The target is a HEPN domain-containing protein from Actinomycetes.

Target sequence: MPVDDLIRRVAVDRLELSATHLSAADHLLRESRFRMCVGRFYYAMYHVARAAAFVAFRGDDYERHAVLPQNLPSDLRDVDALSQDLQFARLLRNDADYDPYPASDQVWEADARGLSATASSFCAVVEQFVRSELESGI

Starting minibinder: MDERLRELIEEFERLMEESLESPEDDEEAERRIDRMADELARIVVSASREELYAIMRAARRYRRYARRREARKLLRRLLRR

Backbone model:
């Protein structure tokens, strides 16, 4: 399989993963499952960001994916703000995973709704970048 | 940042601190704190990036407050009974 075809296939798969997580997060939010949706919103952002890094760097450095907020493609519009958004979402997800229970789920509502807004904007901008790169024949 | 939002966050944080320092539970104050958290959750969907981060920092403090409030109520029940 030519390298460009492999890059396109992996990038599209990551976009699909992102959309799956975003859909699950939106569903959980509508059910008022606030703490649970935080992780889904983060992974929606994570996967679309990985798709962007993969197409921009031609997929040859997996270690950069481990520090993904600091390795977003410089051609992204407002890349510093996007980096900050992803880094914040990662920290919020860490809180959601590790904060000691049993605080009620209701105390997570502002975080969930704020992250929903952040994730929706982030994914829209970054997906547009990925699709533009794929259309221009990376 | 909007001046009204800044004042709301400052009041919210002040009331949480006062509630935890109080020697007795004040259910009216607790309900007011919870209503302010609900208002912040409504505001956050239309907040600017700066306002969003400020609200989410306050929400993190609220999560800590709510946990401490519940632990304190449990302890007082146990010592009384």
């Amino acid at each position: 399989m030519p390298v460009d075809d492999l890059i396109r296939r992996v990038a599209v798969d990551r976009l699909e993963l992102s959309a799956t997580h975003l859909s699950a997060a939106d569903h959980l939010l509508r059910e008022s499952r606030f703490r649970m949706c935080v992780g889904r919103f983060y992974y929606a952002m994570y996967h679309v960001a990985r798709a962007a890094a993969f197409v921009a760097f031609r997929g040859d450095d997996y270690e950069r994916h481990a520090v993904l907020p600091q390795n977003l493609p410089s051609d992204l519009r407002d890349v510093d703000a996007l980096s900050q958004d992803l880094q914040f979402a990662r920290l919020l997800r860490n809180d959601a995973d590790y904060d000691p229970y049993p605080a009620s789920d209701q105390v997570w509502e502002a975080d969930a709704r704020g992250l929903s807004a952040t994730a929706s904007s982030f994914c829209a901008v970054v997906e547009q970048f990925v699709r533009s790169e794929l259309e221009s024949g990376i | 940042m909007d001046e009204r939002l800044r004042e709301l966050i400052e009041e919210f944080e002040r009331l949480m601190e006062e509630s935890l320092e109080s020697p007795e539970d004040d259910e009216e104050a607790e309900r007011r704190i919870d209503r302010m958290a609900d208002e912040l959750a409504r505001i956050v969907v239309s907040a600017s990036r700066e306002e969003l981060y400020a609200i989410m920092r306050a929400a993190r403090r609220y999560r800590r407050y709510a946990r401490r409030r519940e632990a304190r109520k449990l302890l007082r029940r146990l010592l009384r009974r």

All structures and binding effects here are computed rather than measured, and may be mistaken.

Suppose the first edit, R to I at position 60, were present. On the binder's third helix, R60 forms a salt bridge with the target's D95. Would the design become a poorer binder? Yes, a far poorer one is predicted, and the starting design remains the running best. The variant has no reliable bound structure, probably because isoleucine offers the aspartate no opposite charge.

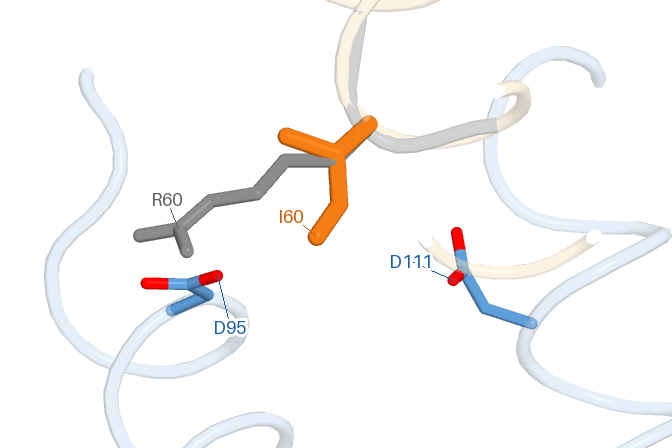
R to I at position 60, laid onto the earlier design's pose near the target's D95 and D111, with the old side chain gray, the new one orange and target residues blue. Each close-up shows one of several predicted models, with close polar atoms joined by dashes; the text goes by what most predictions agree on, which may be fewer bonds.

The next round pairs A to S at position 59 with R to K at position 60. The alanine only grazes the target's A110 and D111, while the arginine pairs with D95. Will the binder engage more strongly? Yes, far more strongly in the prediction, and both edits are carried forward. S59 hydrogen-bonds to the target's D111, and K60 keeps the bridge to D95. A small hydroxyl plausibly suits this close approach to a carboxylate, though neither edit is tested alone.

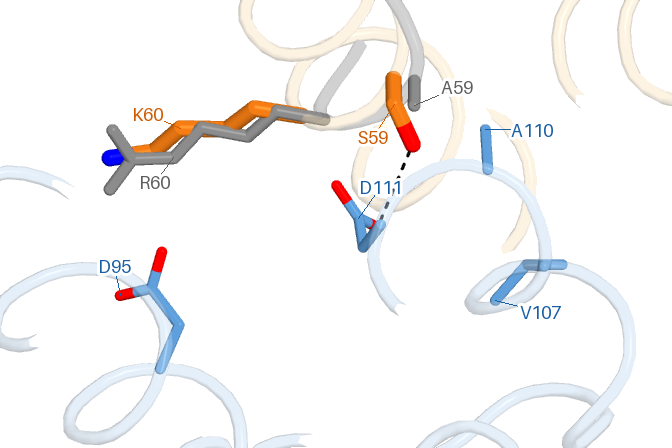
A to S at position 59 and R to K at position 60, with the target's D95, V107, A110 and D111.

Also on the third helix, Y53 rests on the target's F88 and hydrogen-bonds to both the side chain and backbone of D85. Would Y to R at position 53 make binding worse or better? Much worse, as modelled, so it is dropped. Arginine still touches F88, bridges to D85 and hydrogen-bonds to the target's Q84, while the binder's M56 loses contact with the target's G114. These contacts hardly explain so large a loss, but tyrosine's rigid ring may fit better than a flexible chain.

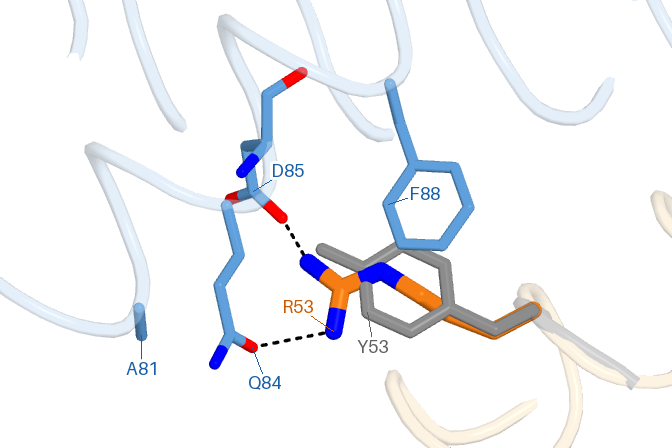
Y to R at position 53, with the target's A81, Q84, D85 and F88.

On the binder's second helix, A41 sits against the target's E109 and A110. What's the verdict on A to E at position 41? Very unfavorable: much weaker predicted binding, and the edit is discarded. No dependable pose emerges. Glutamate probably crowds a snug spot and brings negative charge up against E109.

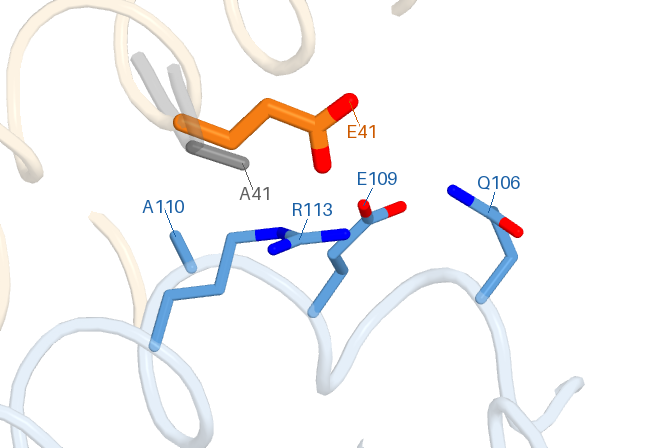
A to E at position 41, with the target's Q106, E109, A110 and R113.

Now take R to M at position 63 with A to L at position 71. The binder's R63 bridges to the target's D95 and D111 and lies against V107 and W108, whereas A71 has no lasting contact. Is this a gain, a loss or neutral? A large predicted loss, and neither edit stays. The model cannot place the binder with confidence. Methionine could mimic arginine's greasy stem but not its charge, which makes it the likelier cause, although the leucine may contribute.

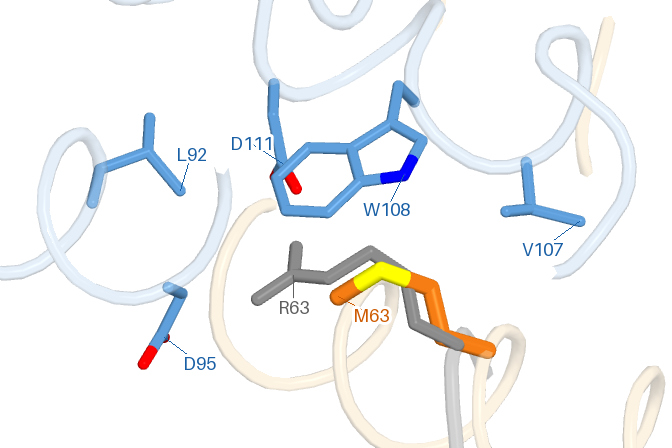
R to M at position 63, with the target's L92, D95, V107, W108 and D111.

Suppose we make V to I at position 44 and A to R at position 66. The valine nestles against the target's R113 and G114, and the alanine just brushes A103 and V107. Would this be a poorer binder? Yes, a poorer one by prediction, so the running best stands. I44 keeps the same partners, and R66 leans on V107. Added bulk at either site might be responsible, but the contacts do not settle it.

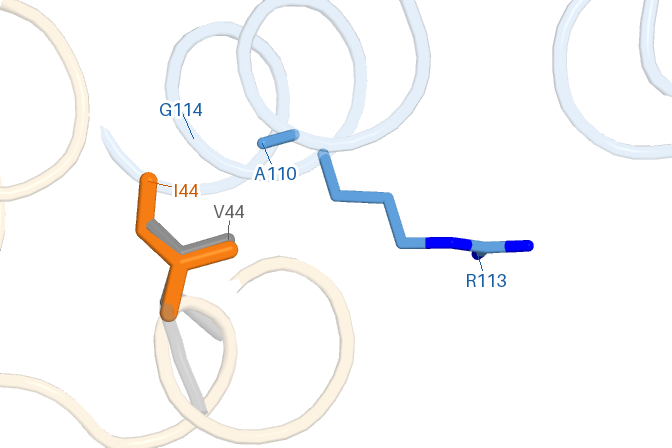
V to I at position 44, with the target's A110, R113 and G114.

The binder's D38 lies near a like charge, the target's E109, and its E70 touches the target's Y101. Will D to A at position 38, with E to A at position 70, strengthen binding? No, predicted binding is about the same, and the pair is not adopted. Neither alanine keeps a stable contact. Perhaps both sites matter little, or relief from repulsion offsets the lost packing.

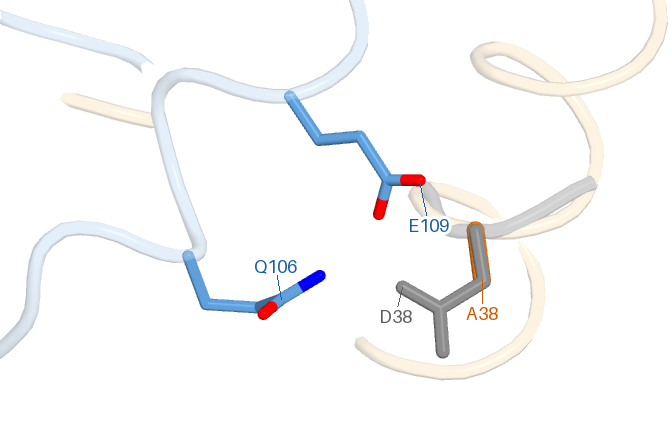
D to A at position 38, with the target's Q106 and E109.

Consider D to T at position 38 with S to K at position 59. The aspartate is near the target's E109, and the serine hydrogen-bonds to the target's D111. Would binding be worse or better? Far worse, by computation, and both are rejected. There is no trustworthy pose to inspect. Since the previous round tolerated losing D38, suspicion falls on lysine, which may be too long for a site that accommodates alanine and serine, however attractive its charge.

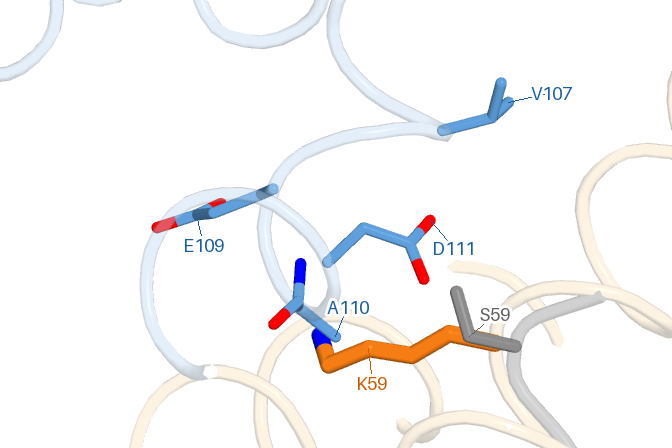
S to K at position 59, laid onto the earlier design's pose, with the target's V107, E109, A110 and D111.

What's the verdict on Y to M at position 53, where tyrosine holds the target's D85 and F88? Unfavorable: weaker predicted binding, so tyrosine stays. Methionine still meets F88 but makes no hydrogen bonds to D85, although the binder's R49 gains one to the backbone of the target's A81. Together with the arginine result, this suggests that the site prefers a ring and a hydrogen-bonding tip together.

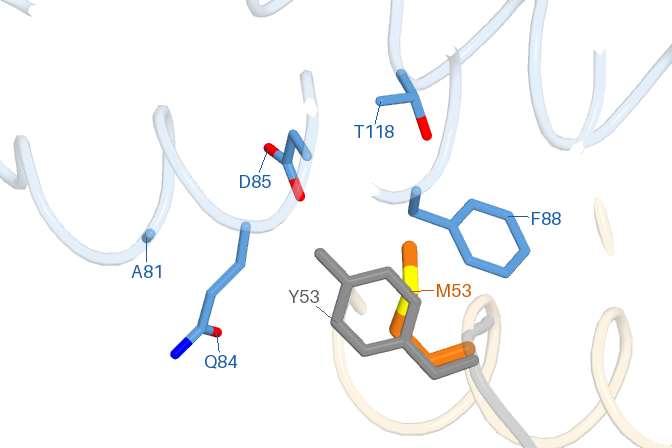
Y to M at position 53, with the target's A81, Q84, D85, F88 and T118.

E27, on the binder's second helix, has no regular partner on the target. Is E to P at position 27 a gain, a loss or neutral? Neutral in the model, and it is not kept. Proline makes no contact either. It often disrupts helices, but is probably tolerated this near the start of one.

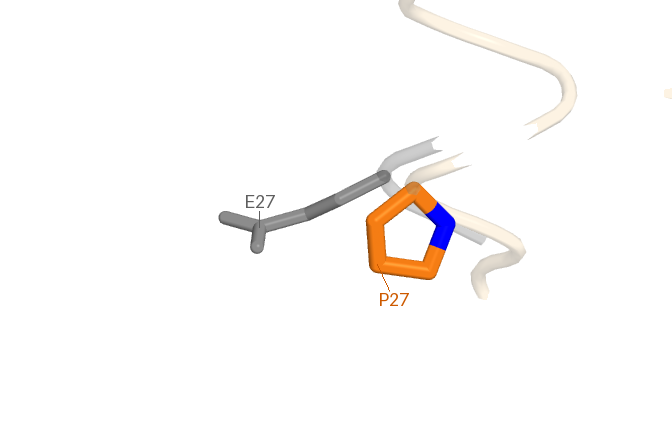
E to P at position 27, with no target residue close enough to draw.

Early in the third helix, R49 forms salt bridges with the target's D78 and D85 and lies against A81. Suppose we make R to L at position 49. Would the binder be poorer? Yes, it is expected to be far poorer, and arginine remains. Leucine scarcely reaches D85, and a shorter, purely hydrocarbon side chain presumably has little to offer this acidic patch.

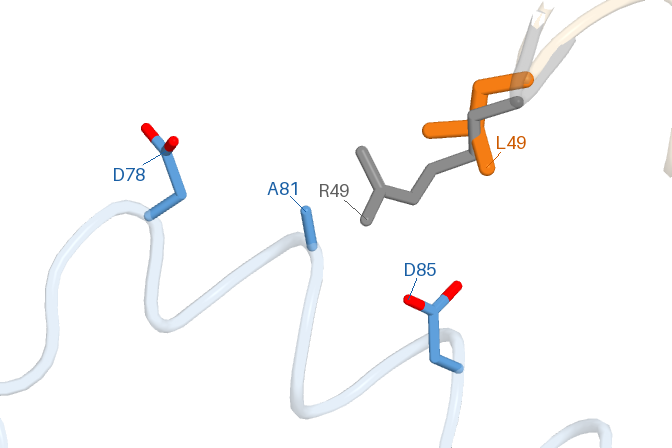
R to L at position 49, with the target's D78, A81 and D85.

The binder's Y62 covers the target's V107, while its R67 bridges to D99 and touches Y101 in a target loop. Will Y to Q at position 62, with R to Q at position 67, tighten binding? No, the prediction is far weaker, and both are dropped. The glutamines still touch V107 and Y101, but the D99 bridge is gone. The binder's S59 gains a hydrogen bond to the backbone of V107, and its M56 loses the target's G114. The missing charge is a plausible cause, though the missing ring could also matter.

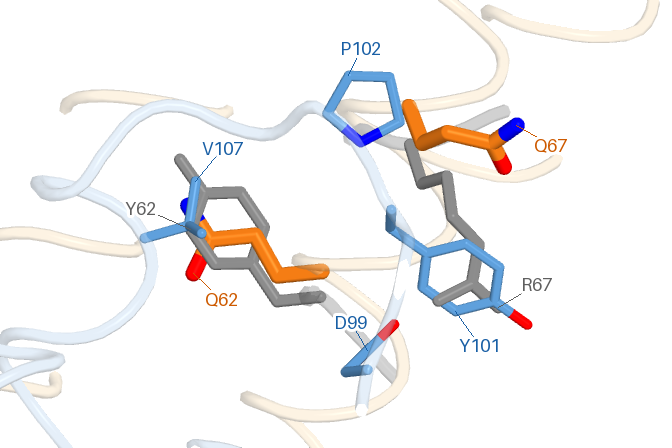
R to Q at position 67 and Y to Q at position 62, with the target's D99, Y101, P102 and V107.

Next come V to E at position 44 and K to R at position 60. The valine contacts the target's R113 and G114, and the lysine pairs with D95. Would binding be worse or better? Much worse, the model says, so nothing changes. No convincing complex forms. The starting design docks with arginine at 60, so glutamate is the likelier problem, perhaps because it buries a charge against G114.

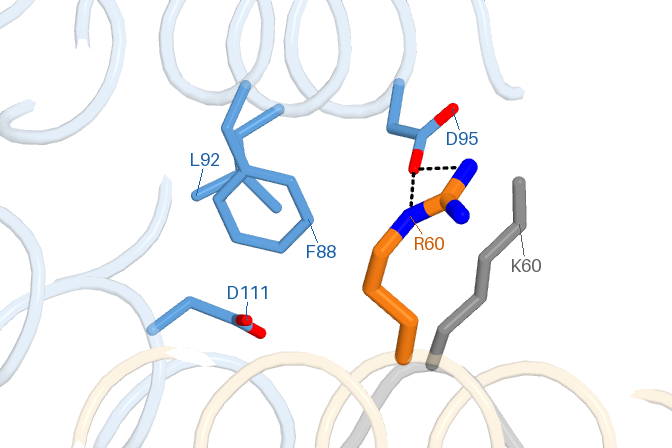
K to R at position 60, with the target's F88, L92, D95 and D111.

On the third helix, L52 touches only the target's G114. What's the verdict on L to R at position 52? Favorable: stronger predicted binding, and this becomes the running best. Arginine keeps G114, extends to the target's A117 and hydrogen-bonds to T118. Nearby, the binder's R49 gains a hydrogen bond to the target's A81 backbone and its M56 gains contact with L115, while its Y53 loses the bond to the D85 backbone. The long stem probably lies across small residues and delivers a polar tip where leucine cannot.

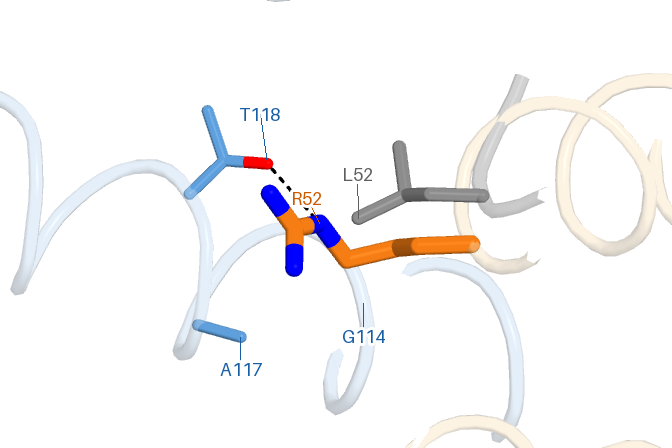
L to R at position 52, with the target's G114, A117 and T118.

The binder's R64 makes no consistent contact, and its A66 only skims the target's V107. Is R to N at position 64, with A to V at position 66, a gain, a loss or neutral? The prediction is neutral, and both are left behind. N64 stays clear of the target, and V66 settles against V107. That small hydrophobic contact apparently adds little.

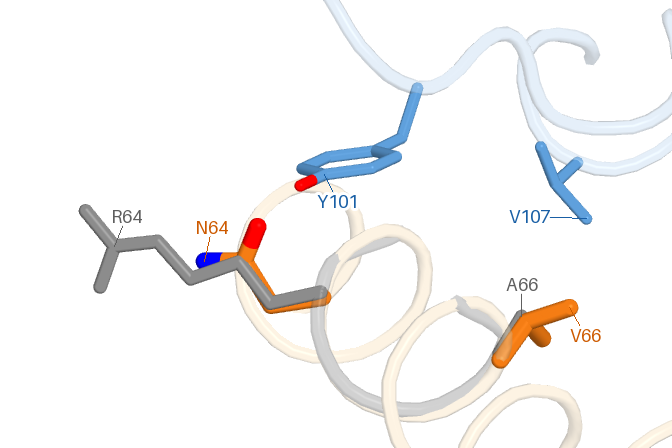
A to V at position 66 and R to N at position 64, with the target's Y101 and V107.

Suppose we make V to E at position 45, where the second helix touches the target's R113. Would this be a poorer binder? No, about as good as before in the model, and valine is retained. Glutamate preserves the packing and adds a salt bridge to R113. Such a pair may gain little more than it costs to pull both charges from water.

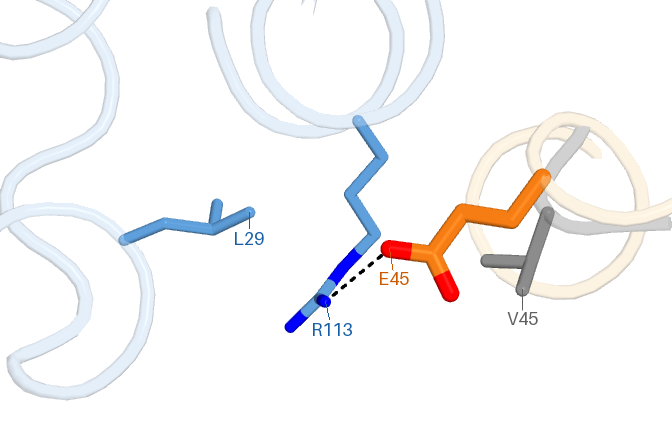
V to E at position 45, with the target's L29 and R113.

The binder's R49 now bridges to the target's D85, rests on A81 and hydrogen-bonds to its backbone. Will R to W at position 49 strengthen binding? No, computed binding is about as strong, so arginine stays. Tryptophan lies across the target's A81 and Q84 and hydrogen-bonds to D85. Set beside leucine, this suggests that reach and a hydrogen-bond donor matter more here than charge itself.

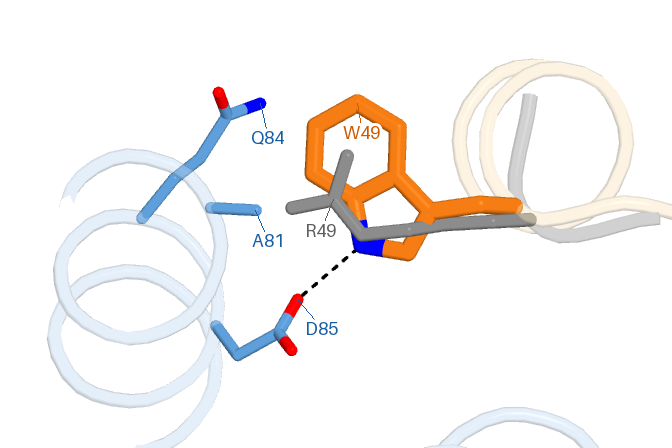
R to W at position 49, with the target's A81, Q84 and D85.

Would Y to H at position 62, where tyrosine lies on the target's V107, make binding worse or better? Neither, as predicted, and the running best is unchanged. Histidine maintains the contact, so a smaller ring seems sufficient.

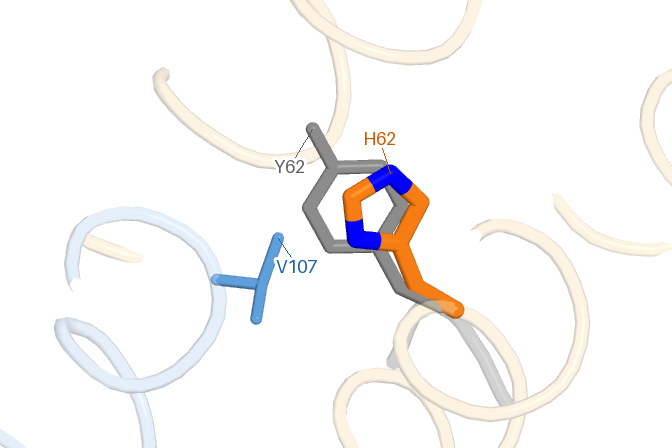
Y to H at position 62, with the target's V107.

The best design overall carries L to R at position 52, A to S at position 59 and R to K at position 60. Its modelled interface is confident, and its predicted binding is far better than at the start.

Final sequence: MDERLRELIEEFERLMEESLESPEDDEEAERRIDRMADELARIVVSASREERYAIMRASKRYRRYARRREARKLLRRLLRR

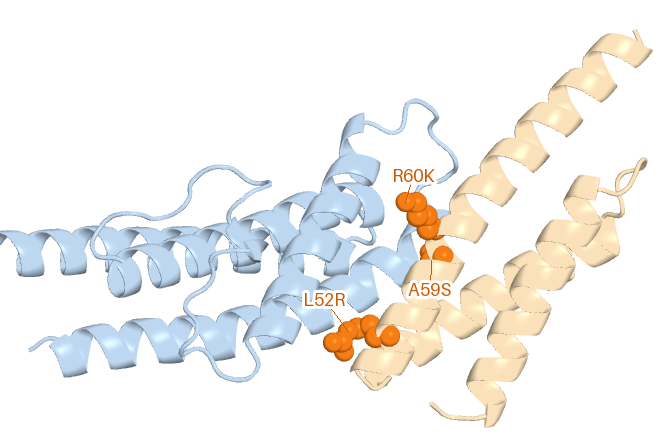
The whole final complex, with the target pale blue, the binder pale orange and side chains that differ from the start as orange spheres.

So what does this target want? The predictions favor a third helix that answers the target's aspartates: a long or broad hydrogen-bond donor at binder position 49 for D85, a positive charge at 60 for D95 and, judging from paired edits, serine at 59 and arginine at 63 for D111, with arginine at 67 for D99. They also favor tyrosine at 53 against the target's D85 and F88, and arginine at 52 reaching T118. The binder's M56, never varied, packs among the target's F88, D111, G114 and L115, and either ring tried at 62 serves for V107.

On the second helix, the predictions favor compact, uncharged side chains at 41 and probably 44. They argue against acids there, against aliphatic replacements for the arginines facing the target's aspartates, and probably against a long side chain at 59. An extra salt bridge alone, as at 45, need not improve predicted binding.